# A minibinder against a Y3-like domain protein

The binder covers one face of a target helix, the loop leading into it, and a neighbouring patch of strand and turn. This surface belongs to a glycan binding protein Y3-like domain-containing protein from leotiomyceta.

Target sequence: MHLSFILTLIPAVLASAFPMKTNSIAAYPDTTVIAKRNCFDGGARWGAGRPYAINFATRACNEALVGTYRPNDIRAKCYNLDSTKKVDFSLRLISNNGNRNIGAAECYDGLRKEIEGCDRGGRTRYGNWEYTGDPNDGQC

Starting binder, 66 residues: SLEEYQRAFRFFVQQFRAENGPNSPANQKVMRAFAQGYLDYFRKEHPGLKADAEELKAFMEALILQ

Backbone model:
């Protein structure tokens, strides 16, 4: 139990001698095509907090945001990035074709794109889901 | 700014220690792994700030050892 706590907050791969991509939790922004992203035009930037937001997305997608949603259900989770900045995550089921489940991998893929692809966060509809990753001043 | 990175890393260390207990060598190793990635991120985001990158590195190393 306590080891999974460590793994969700910090990529433990270097400490646990597992995959090398944990150094990339301090992610380098890719040269991705951003044609389908809906980035916020205003508000706080990720800045120094972006690598922490990536780690918290992993945690949110293993805890609060996964599971079965009804159409138009929203689930949200907030994490503090530092003493002055937080991230607000949310997922909404936007299809109207009955209940739908989302797992950790699909959840993370959606949130990661809003963090890595949008300097001020974003809210993008992709597939059956609307993903929000939103850096804000203040604390949870 | 360098101050923003230092503030975020200090907050991370505080949260990490609150959740994971004493500052054991194993816990230090985990924090060092994250710190290396964070430094790489700083260098990519601020390639011209080489003195600041070294200062961030020293700050993180010292804080992990506390």
């Amino acid at each position: 139990m306590h080891l999974s706590f460590i793994l969700t907050l910090i990529p433990a791969v270097l400490a646990s001698a597992f995959p090398m991509k944990t150094n990339s939790i301090a992610a380098y922004p890719d040269t991705t095509v951003i044609a389908k992203r809906n980035c916020f035009d205003g508000g706080a930037r990720w800045g120094a907090g972006r690598p922490y937001a990536i780690n918290f997305a992993t945690r949110a997608c293993n805890e609060a945001l996964v599971g079965t949603y009804r159409p138009n259900d929203i689930r949200a989770k907030c994490y503090n990035l530092d003493s002055t900045k937080k991230v607000d995550f949310s997922l909404r089921l936007i299809s109207n074709n009955g209940n739908r489940n989302i797992g950790a991998a699909e959840c993370y893929d959606g949130l990661r794109k809003e963090i890595e692809g949008c300097d001020r966060g974003g809210r993008t509809r992709y597939g059956n889901w609307e993903y929000t990753g939103d850096p804000n001043d203040g604390q949870c | 700014s360098l101050e923003e990175y230092q503030r975020a890393f200090r907050f991370f260390v505080q949260q990490f220690r609150a959740e994971n207990g004493p500052n054991s060598p194993a816990n230090q190793k985990v924090m060092r792994a994250f710190a290396q990635g964070y430094l790489d991120y700083f260098r990519k985001e601020h390639p011209g700030l080489k003195a600041d990158a070294e200062e961030l590195k020293a700050f993180m190393e010292a804080l992990i050892l506390q």

At the outset, the binder's first helix reaches target Ala48, Tyr52, Arg59 and the stretch from Asn80 to Lys85, while its second helix lies over target Arg50, Pro51 and Tyr52. All structures and outcomes here are computed, not measured. Each round edits the template, meaning the best binder so far.

## The two contact helices

Round 1 makes Tyr41Glu in the second helix, where the tyrosine rests against target Arg50 and Pro51 and hydrogen bonds to the Gly47 backbone. Predicted effect on affinity: beneficial. Glutamate keeps the packing and forms a salt bridge with target Arg50. The binder shifts, bringing its Ala8 onto target Ala48 and its Phe11 onto target Tyr52, while its Arg7 loses a salt bridge to target Asp82. A slimmer polar side chain may let the helices settle better. Glu41 enters the template.

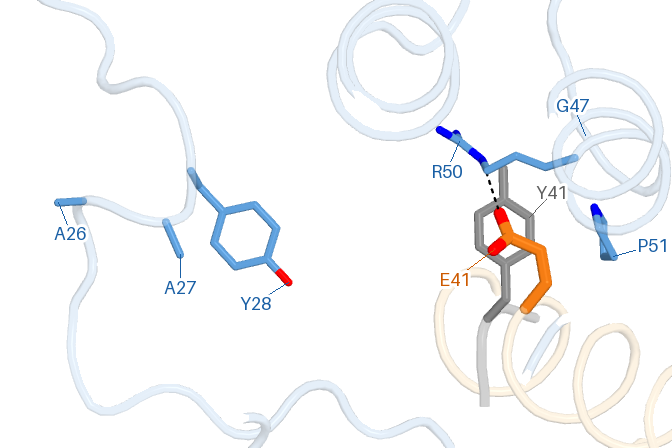
Tyr41Glu near target Gly47, Arg50 and Pro51, with the old side chain gray, the new one orange and target residues blue. Here and below, any dashes link polar atoms that lie close in one sampled model; the text follows the consensus of the predictions, so the two can differ.

For round 2, let's talk about Phe11Ile/Glu19Lys/Ala33Thr/Glu45Pro. Binder Phe11 lies against target Tyr52 and Asn80 through Ser83, and Glu19 pairs with target Arg59. Binder Ala33 has no lasting contact, and Glu45 grazes target Gly47. The set is predicted to hurt binding badly, and no reliable pose emerges. Ring loss, charge reversal and a proline in a helix are all plausible causes.

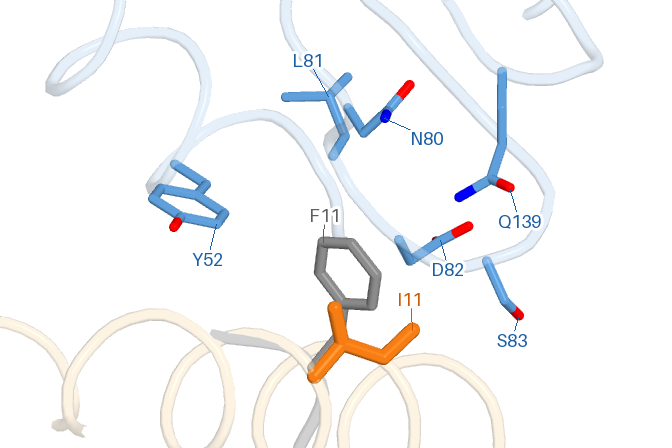
Phe11Ile laid onto the template's pose, near target Tyr52 and Asn80 through Ser83.

Round 3 evaluates Glu41Tyr/Gly48Lys/Leu49Asp/Asp52Glu. Of these binder residues, only Glu41 steadily touches the target, at Arg50 and Pro51. The result is a looser predicted binder than the template. Tyrosine regains its hydrogen bond to target Gly47, and much of round 1's repacking reverses. That points to position 41, though the other edits may contribute.

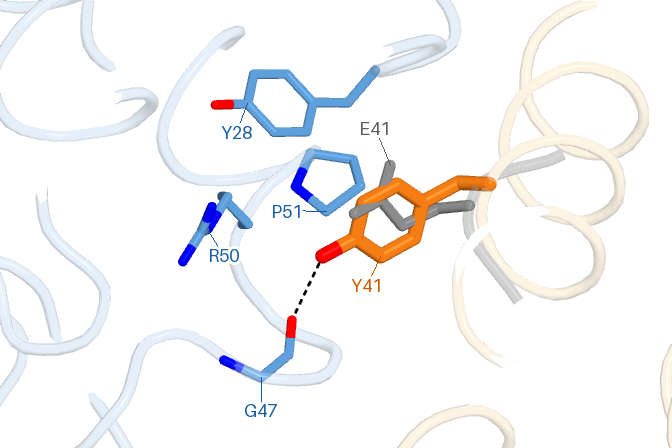
Glu41Tyr near target Tyr28, Gly47, Arg50 and Pro51, with the template laid onto the new pose.

Round 4 makes Glu3Ala/Phe34Met/Gly37Lys/Gly48Glu. Binder Phe34 leans on target Asn55 and Gly37 brushes target Pro51, while the other two lack steady contacts. In silico, affinity improves over the template. Met34 now sits against target Pro51, which Lys37 still only brushes. Flexible methionine may fit the proline ring well, but no edit can be credited alone. All four are carried forward.

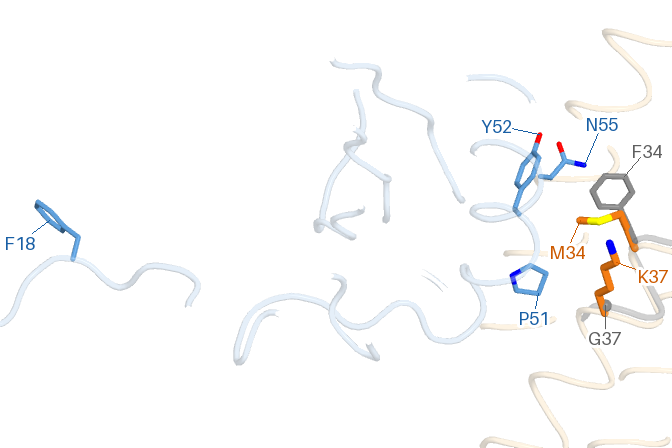
Phe34Met and Gly37Lys near target Pro51, Tyr52 and Asn55.

## Along the target helix and its leading loop

Round 5 makes Gln15Tyr in the first helix, where glutamine just reaches target Tyr52. Expected effect on affinity: detrimental. The new ring packs against target Tyr52 and Arg59 and hydrogen bonds to the arginine. These added contacts do not explain the decline.

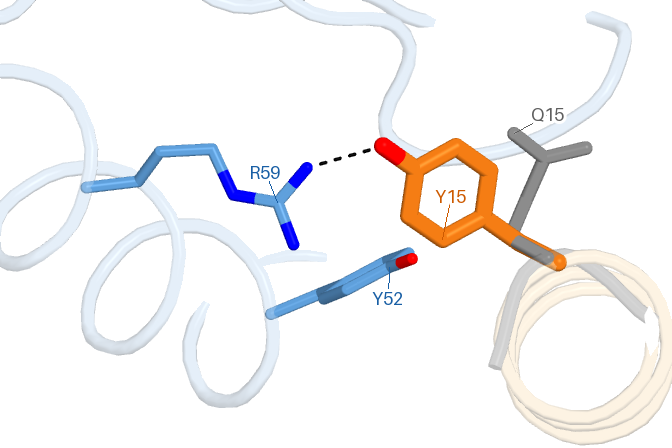
Gln15Tyr beside target Tyr52 and Arg59.

In round 6, consider Tyr5Phe/Ala33Glu/Lys37Leu/Ala58Lys. Binder Tyr5 rests on target Ala48, Lys37 skims target Pro51, and neither edited alanine holds a contact. The combination is predicted to harm binding severely, and the binder cannot be placed with confidence. Losing the tyrosine hydroxyl or the lysine charge might matter, but the edits are not separable.

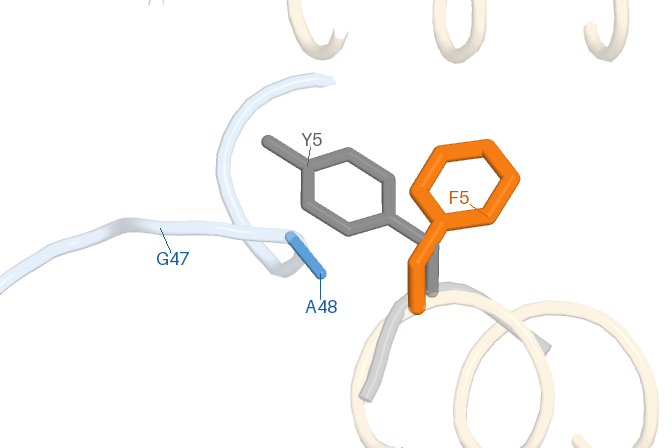
Tyr5Phe laid onto the template's pose, by target Gly47 and Ala48.

Under evaluation in round 7 is Ala3Glu/Tyr5Phe/Lys37Leu/Glu48Lys. It alters the same neighbours of target Ala48 and Pro51, plus binder Ala3 and Glu48, which have no steady partners. The modelled binder is far looser than the template, again without a dependable pose. Suspicion falls on the shared Tyr5Phe/Lys37Leu pair, though neither edit is isolated.

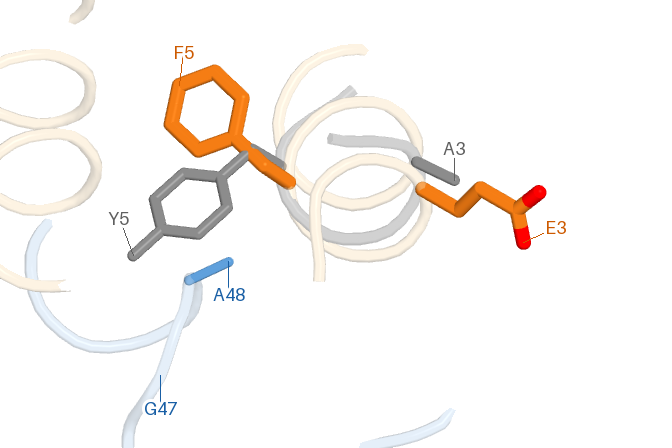
Tyr5Phe and Ala3Glu laid onto the template's pose, with target Gly47 and Ala48.

Round 8 makes Glu41Gln, neutralising the side chain that pairs with target Arg50 and lies on Pro51. Computed affinity is on par with the template, which keeps Glu41. Glutamine preserves the packing without the salt bridge, and binder Lys44 no longer sits near the like charge of target Arg50. These changes may cancel, or shape may matter more than charge here.

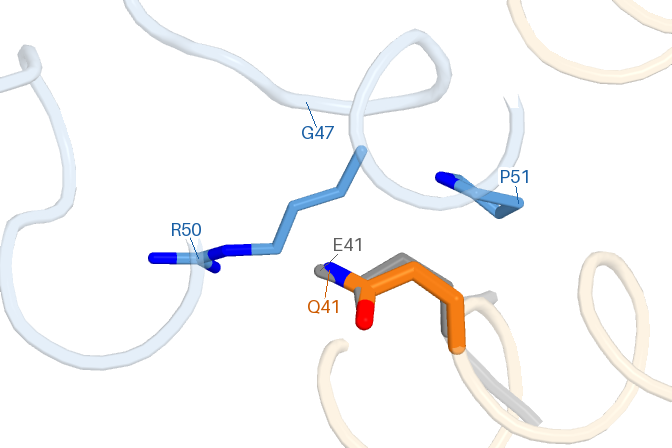
Glu41Gln beside target Gly47, Arg50 and Pro51.

Round 9 makes Tyr5Val/Phe11Tyr/Gln15Leu/Glu19Gln along the first helix. In order, the old residues meet target Ala48, pack between Tyr52 and the strand patch, graze Tyr52, and pair with Arg59. Predicted effect on affinity: strongly detrimental. No trustworthy pose remains, perhaps because several supports of one helix change together.

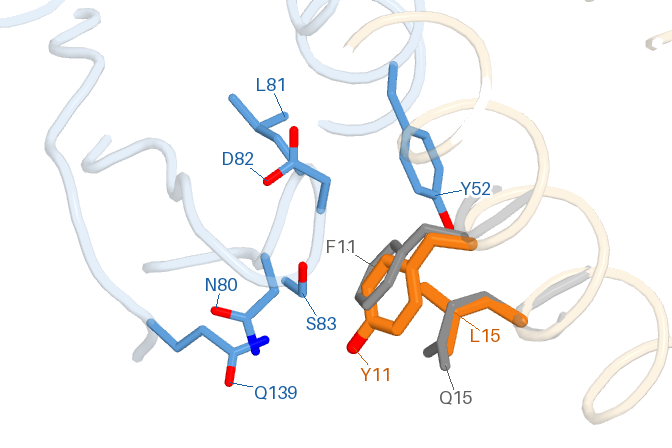
Phe11Tyr and Gln15Leu laid onto the template's pose, near target Tyr52 and Asn80 through Ser83.

For round 10, let's look at Glu4Ser/Tyr5Trp/Glu19Tyr/Tyr38Ala. Binder Glu4 hydrogen bonds to the target's Ala48 backbone and pairs with its Lys85. The other three meet target Ala48, Arg59 and Pro51, respectively. The set is expected to hurt binding. In a shifted pose, Trp5 spans target Ala48 and Pro51, but binder Ser4 and Ala38 hardly reach the surface and Tyr19 has no steady contact. The lost salt bridges and packing probably outweigh what tryptophan adds.

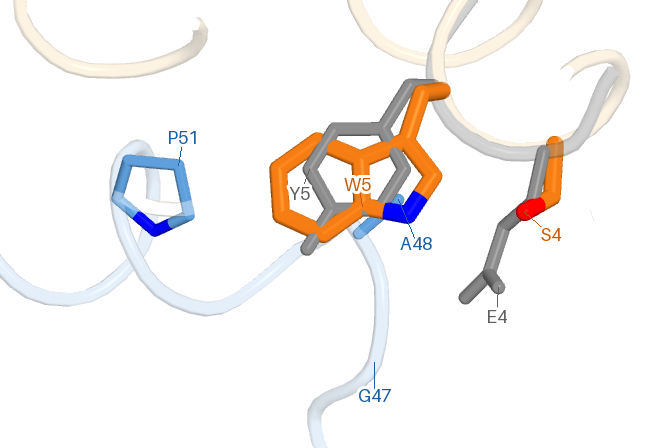
Tyr5Trp and Glu4Ser near target Gly47, Ala48 and Pro51, with the template laid onto the new pose.

## Around target Pro51

Round 11 evaluates Met34Arg, replacing the methionine that lies against target Pro51. The result is a far looser predicted binder than the template, with no convincing pose. This single edit suggests that a long, charged side chain is poorly accommodated beside the nonpolar proline ring.

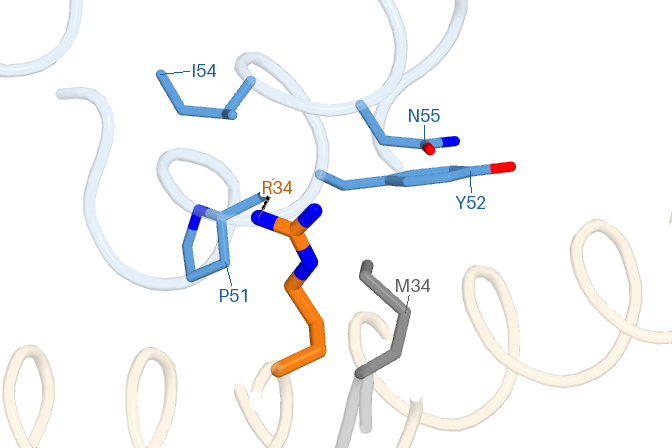
Met34Arg near target Pro51, Tyr52, Ile54 and Asn55.

Round 12 makes Tyr38Leu one helical turn along, where tyrosine also covers target Pro51. In silico, affinity falls steeply relative to the template. Leucine touches target Ala48, Pro51 and Tyr52, yet binder Ala8, Phe11 and Glu19 lose their respective contacts with target Ala48, Tyr52 and Arg59. The tyrosine may help keep the first helix seated.

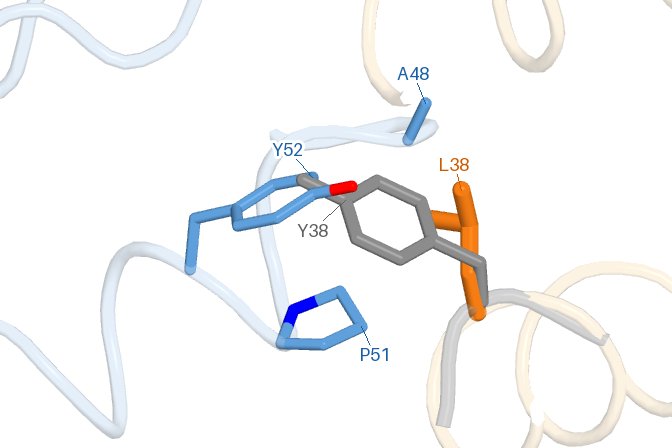
Tyr38Leu near target Ala48, Pro51 and Tyr52, with the template laid onto the new pose.

Round 13 makes Pro22Lys/Ala33Gln/Lys37Leu/Tyr38Met. Binder Pro22 and Ala33 have no stable contacts, while Lys37 grazes target Pro51 and Tyr38 rests on it. Modelled effect on affinity: detrimental. The pose shifts, with Leu37 and Met38 both against that proline. Aliphatic packing may not replace the tyrosine ring, although the contacts leave the cause open.

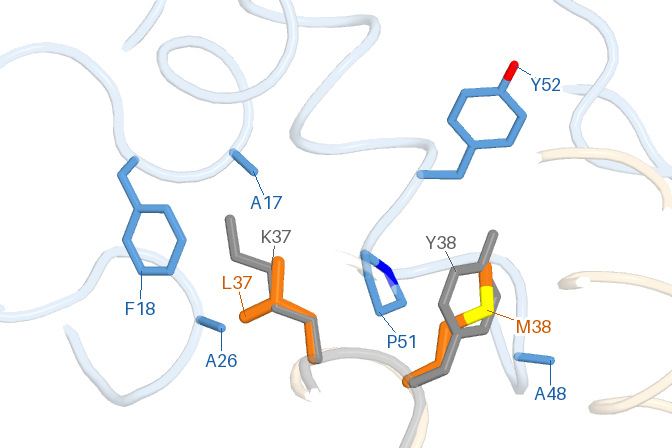
Lys37Leu and Tyr38Met near target Ala48, Pro51 and Tyr52, with the template laid onto the new pose.

In round 14, let's talk about Glu4Trp/Tyr5Phe/Ala8Arg/Met34Trp. The first three residues gather around target Ala48, with Glu4 also bridging to target Lys85, and Met34 meets target Pro51. The edits are predicted to hurt binding greatly, and the binder's placement becomes uncertain. Crowding is a reasonable guess, since three side chains grow substantially.

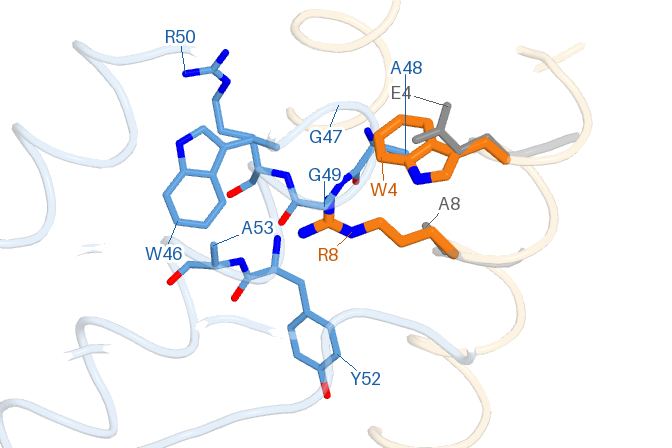
Glu4Trp and Ala8Arg laid onto the template's pose, near target Trp46 through Arg50 and Tyr52.

Round 15 assesses Tyr5Phe/Met34Phe/Tyr38Phe/Glu48Asp. Binder Tyr5 contacts target Ala48, Met34 and Tyr38 contact target Pro51, and the binder's loop residue Glu48 has no steady partner. The variant is expected to bind far more loosely than the template, and it yields no reliable pose. Both edited tyrosines lose their hydroxyls, which may matter. Phe34 alone seems an unlikely cause, since earlier templates hold a pose with it.

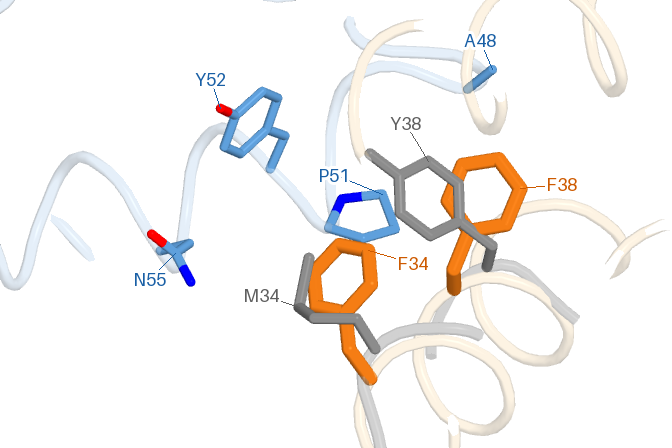
Met34Phe and Tyr38Phe laid onto the template's pose, near target Ala48, Pro51, Tyr52 and Asn55.

## The strand patch and the target's Arg50 edge

Round 16 makes Phe11Val, where the ring spans target Tyr52 and Asn80 through Ser83. Computed affinity declines sharply from the template's. Valine retains only the contact with target Asp82, apparently being too short to bridge helix and strand.

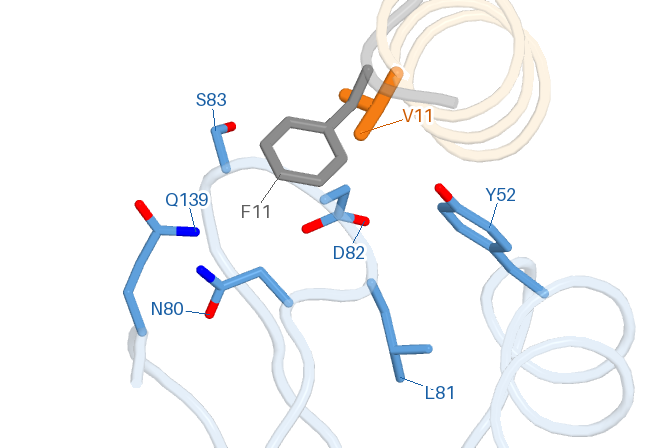
Phe11Val among target Tyr52, Asn80 through Ser83, and Gln139.

Round 17 makes Met31Glu/Met34Ile/Lys37Gly/Glu41Tyr in the second helix. Binder Met31 has no regular contact, Met34 rests on target Pro51, Lys37 skims it, and Glu41 engages both it and target Arg50. Predicted effect on affinity: highly detrimental. The pose moves, and of the new residues only Tyr41 keeps contact, without the salt bridge. Lost packing and a helix-weakening glycine could both contribute.

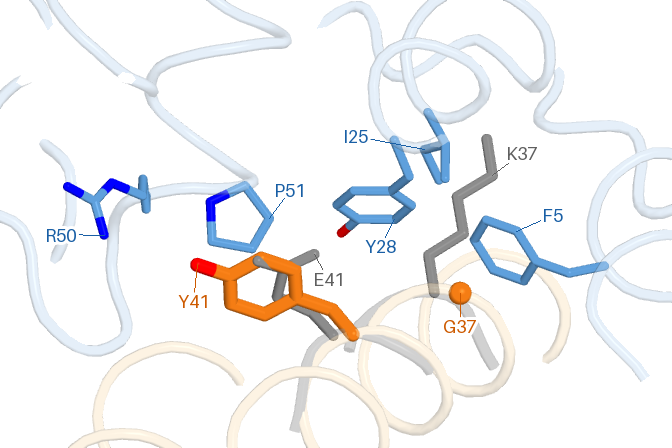
Glu41Tyr and Lys37Gly near target Tyr28, Arg50 and Pro51, with the template laid onto the new pose.

For round 18, consider Ala3Glu/Met34His/Lys37Gly/Glu41Asp. Binder Ala3 lacks a steady contact, and the others border target Pro51, with Glu41 also paired to target Arg50. The set is predicted to hurt binding badly. His34 leaves the proline to hydrogen bond with target Asn55, and Gly37 still only grazes the proline. Asp41 keeps the salt bridge but no longer packs along the arginine. Polar contacts seem not to make up for lost packing, and glycine may add a cost.

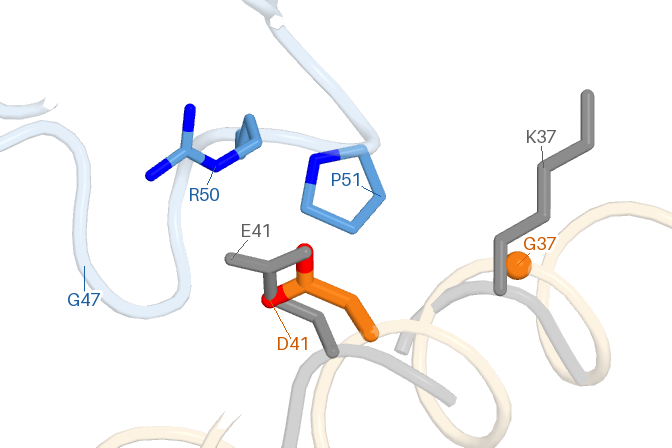
Glu41Asp and Lys37Gly beside target Gly47, Arg50 and Pro51.

Round 19 evaluates Phe11Trp, changing the ring between target Tyr52 and the strand patch. The result is predicted to bind about as tightly as the template, which keeps Phe11. Tryptophan covers the same residues and adds a hydrogen bond to the backbone of target Asn80. Aromatic coverage appears to matter more than the extra bond.

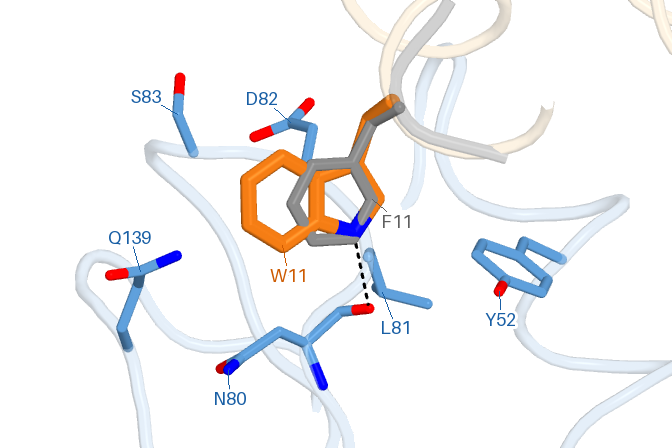
Phe11Trp among target Tyr52, Asn80 through Ser83, and Gln139.

## The whole interface

The best design comes from round 4 and carries Glu3Ala/Phe34Met/Gly37Lys/Tyr41Glu/Gly48Glu. Its predicted binding is far better than the starting binder's, and its modelled interface is confident.

Final sequence: SLAEYQRAFRFFVQQFRAENGPNSPANQKVMRAMAQKYLDEFRKEHPELKADAEELKAFMEALILQ

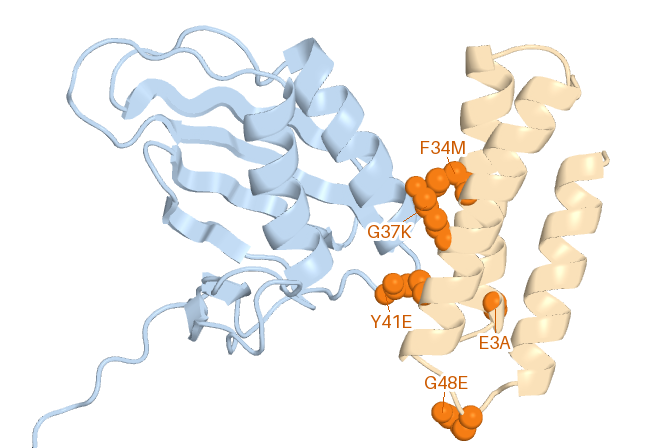
The final complex, with the target pale blue, the binder pale orange and side chains that differ from the start as orange spheres.

On the binder's first helix, the predictions favor phenylalanine or tryptophan at position 11, spanning target Tyr52 and Asn80 through Ser83. The best design also keeps Glu4, Tyr5 and a small Ala8 around target Ala48, Phe12 on target Tyr52, and salt bridges from Glu4 and Glu19 to target Lys85 and Arg59. Support for these is weaker, since none is edited alone and Phe12 is never changed.

On the second helix, they favor enclosing target Pro51 with methionine at 34, tyrosine at 38, and glutamate or glutamine at 41, either of which also packs along target Arg50.

Single edits argue against valine at binder position 11, tyrosine at 15 or 41, arginine at 34 and leucine at 38. Combined edits cast doubt on phenylalanine at 5 and on glycine or leucine at 37. Overall, the predictions favor keeping both helices seated over adding an isolated hydrogen bond.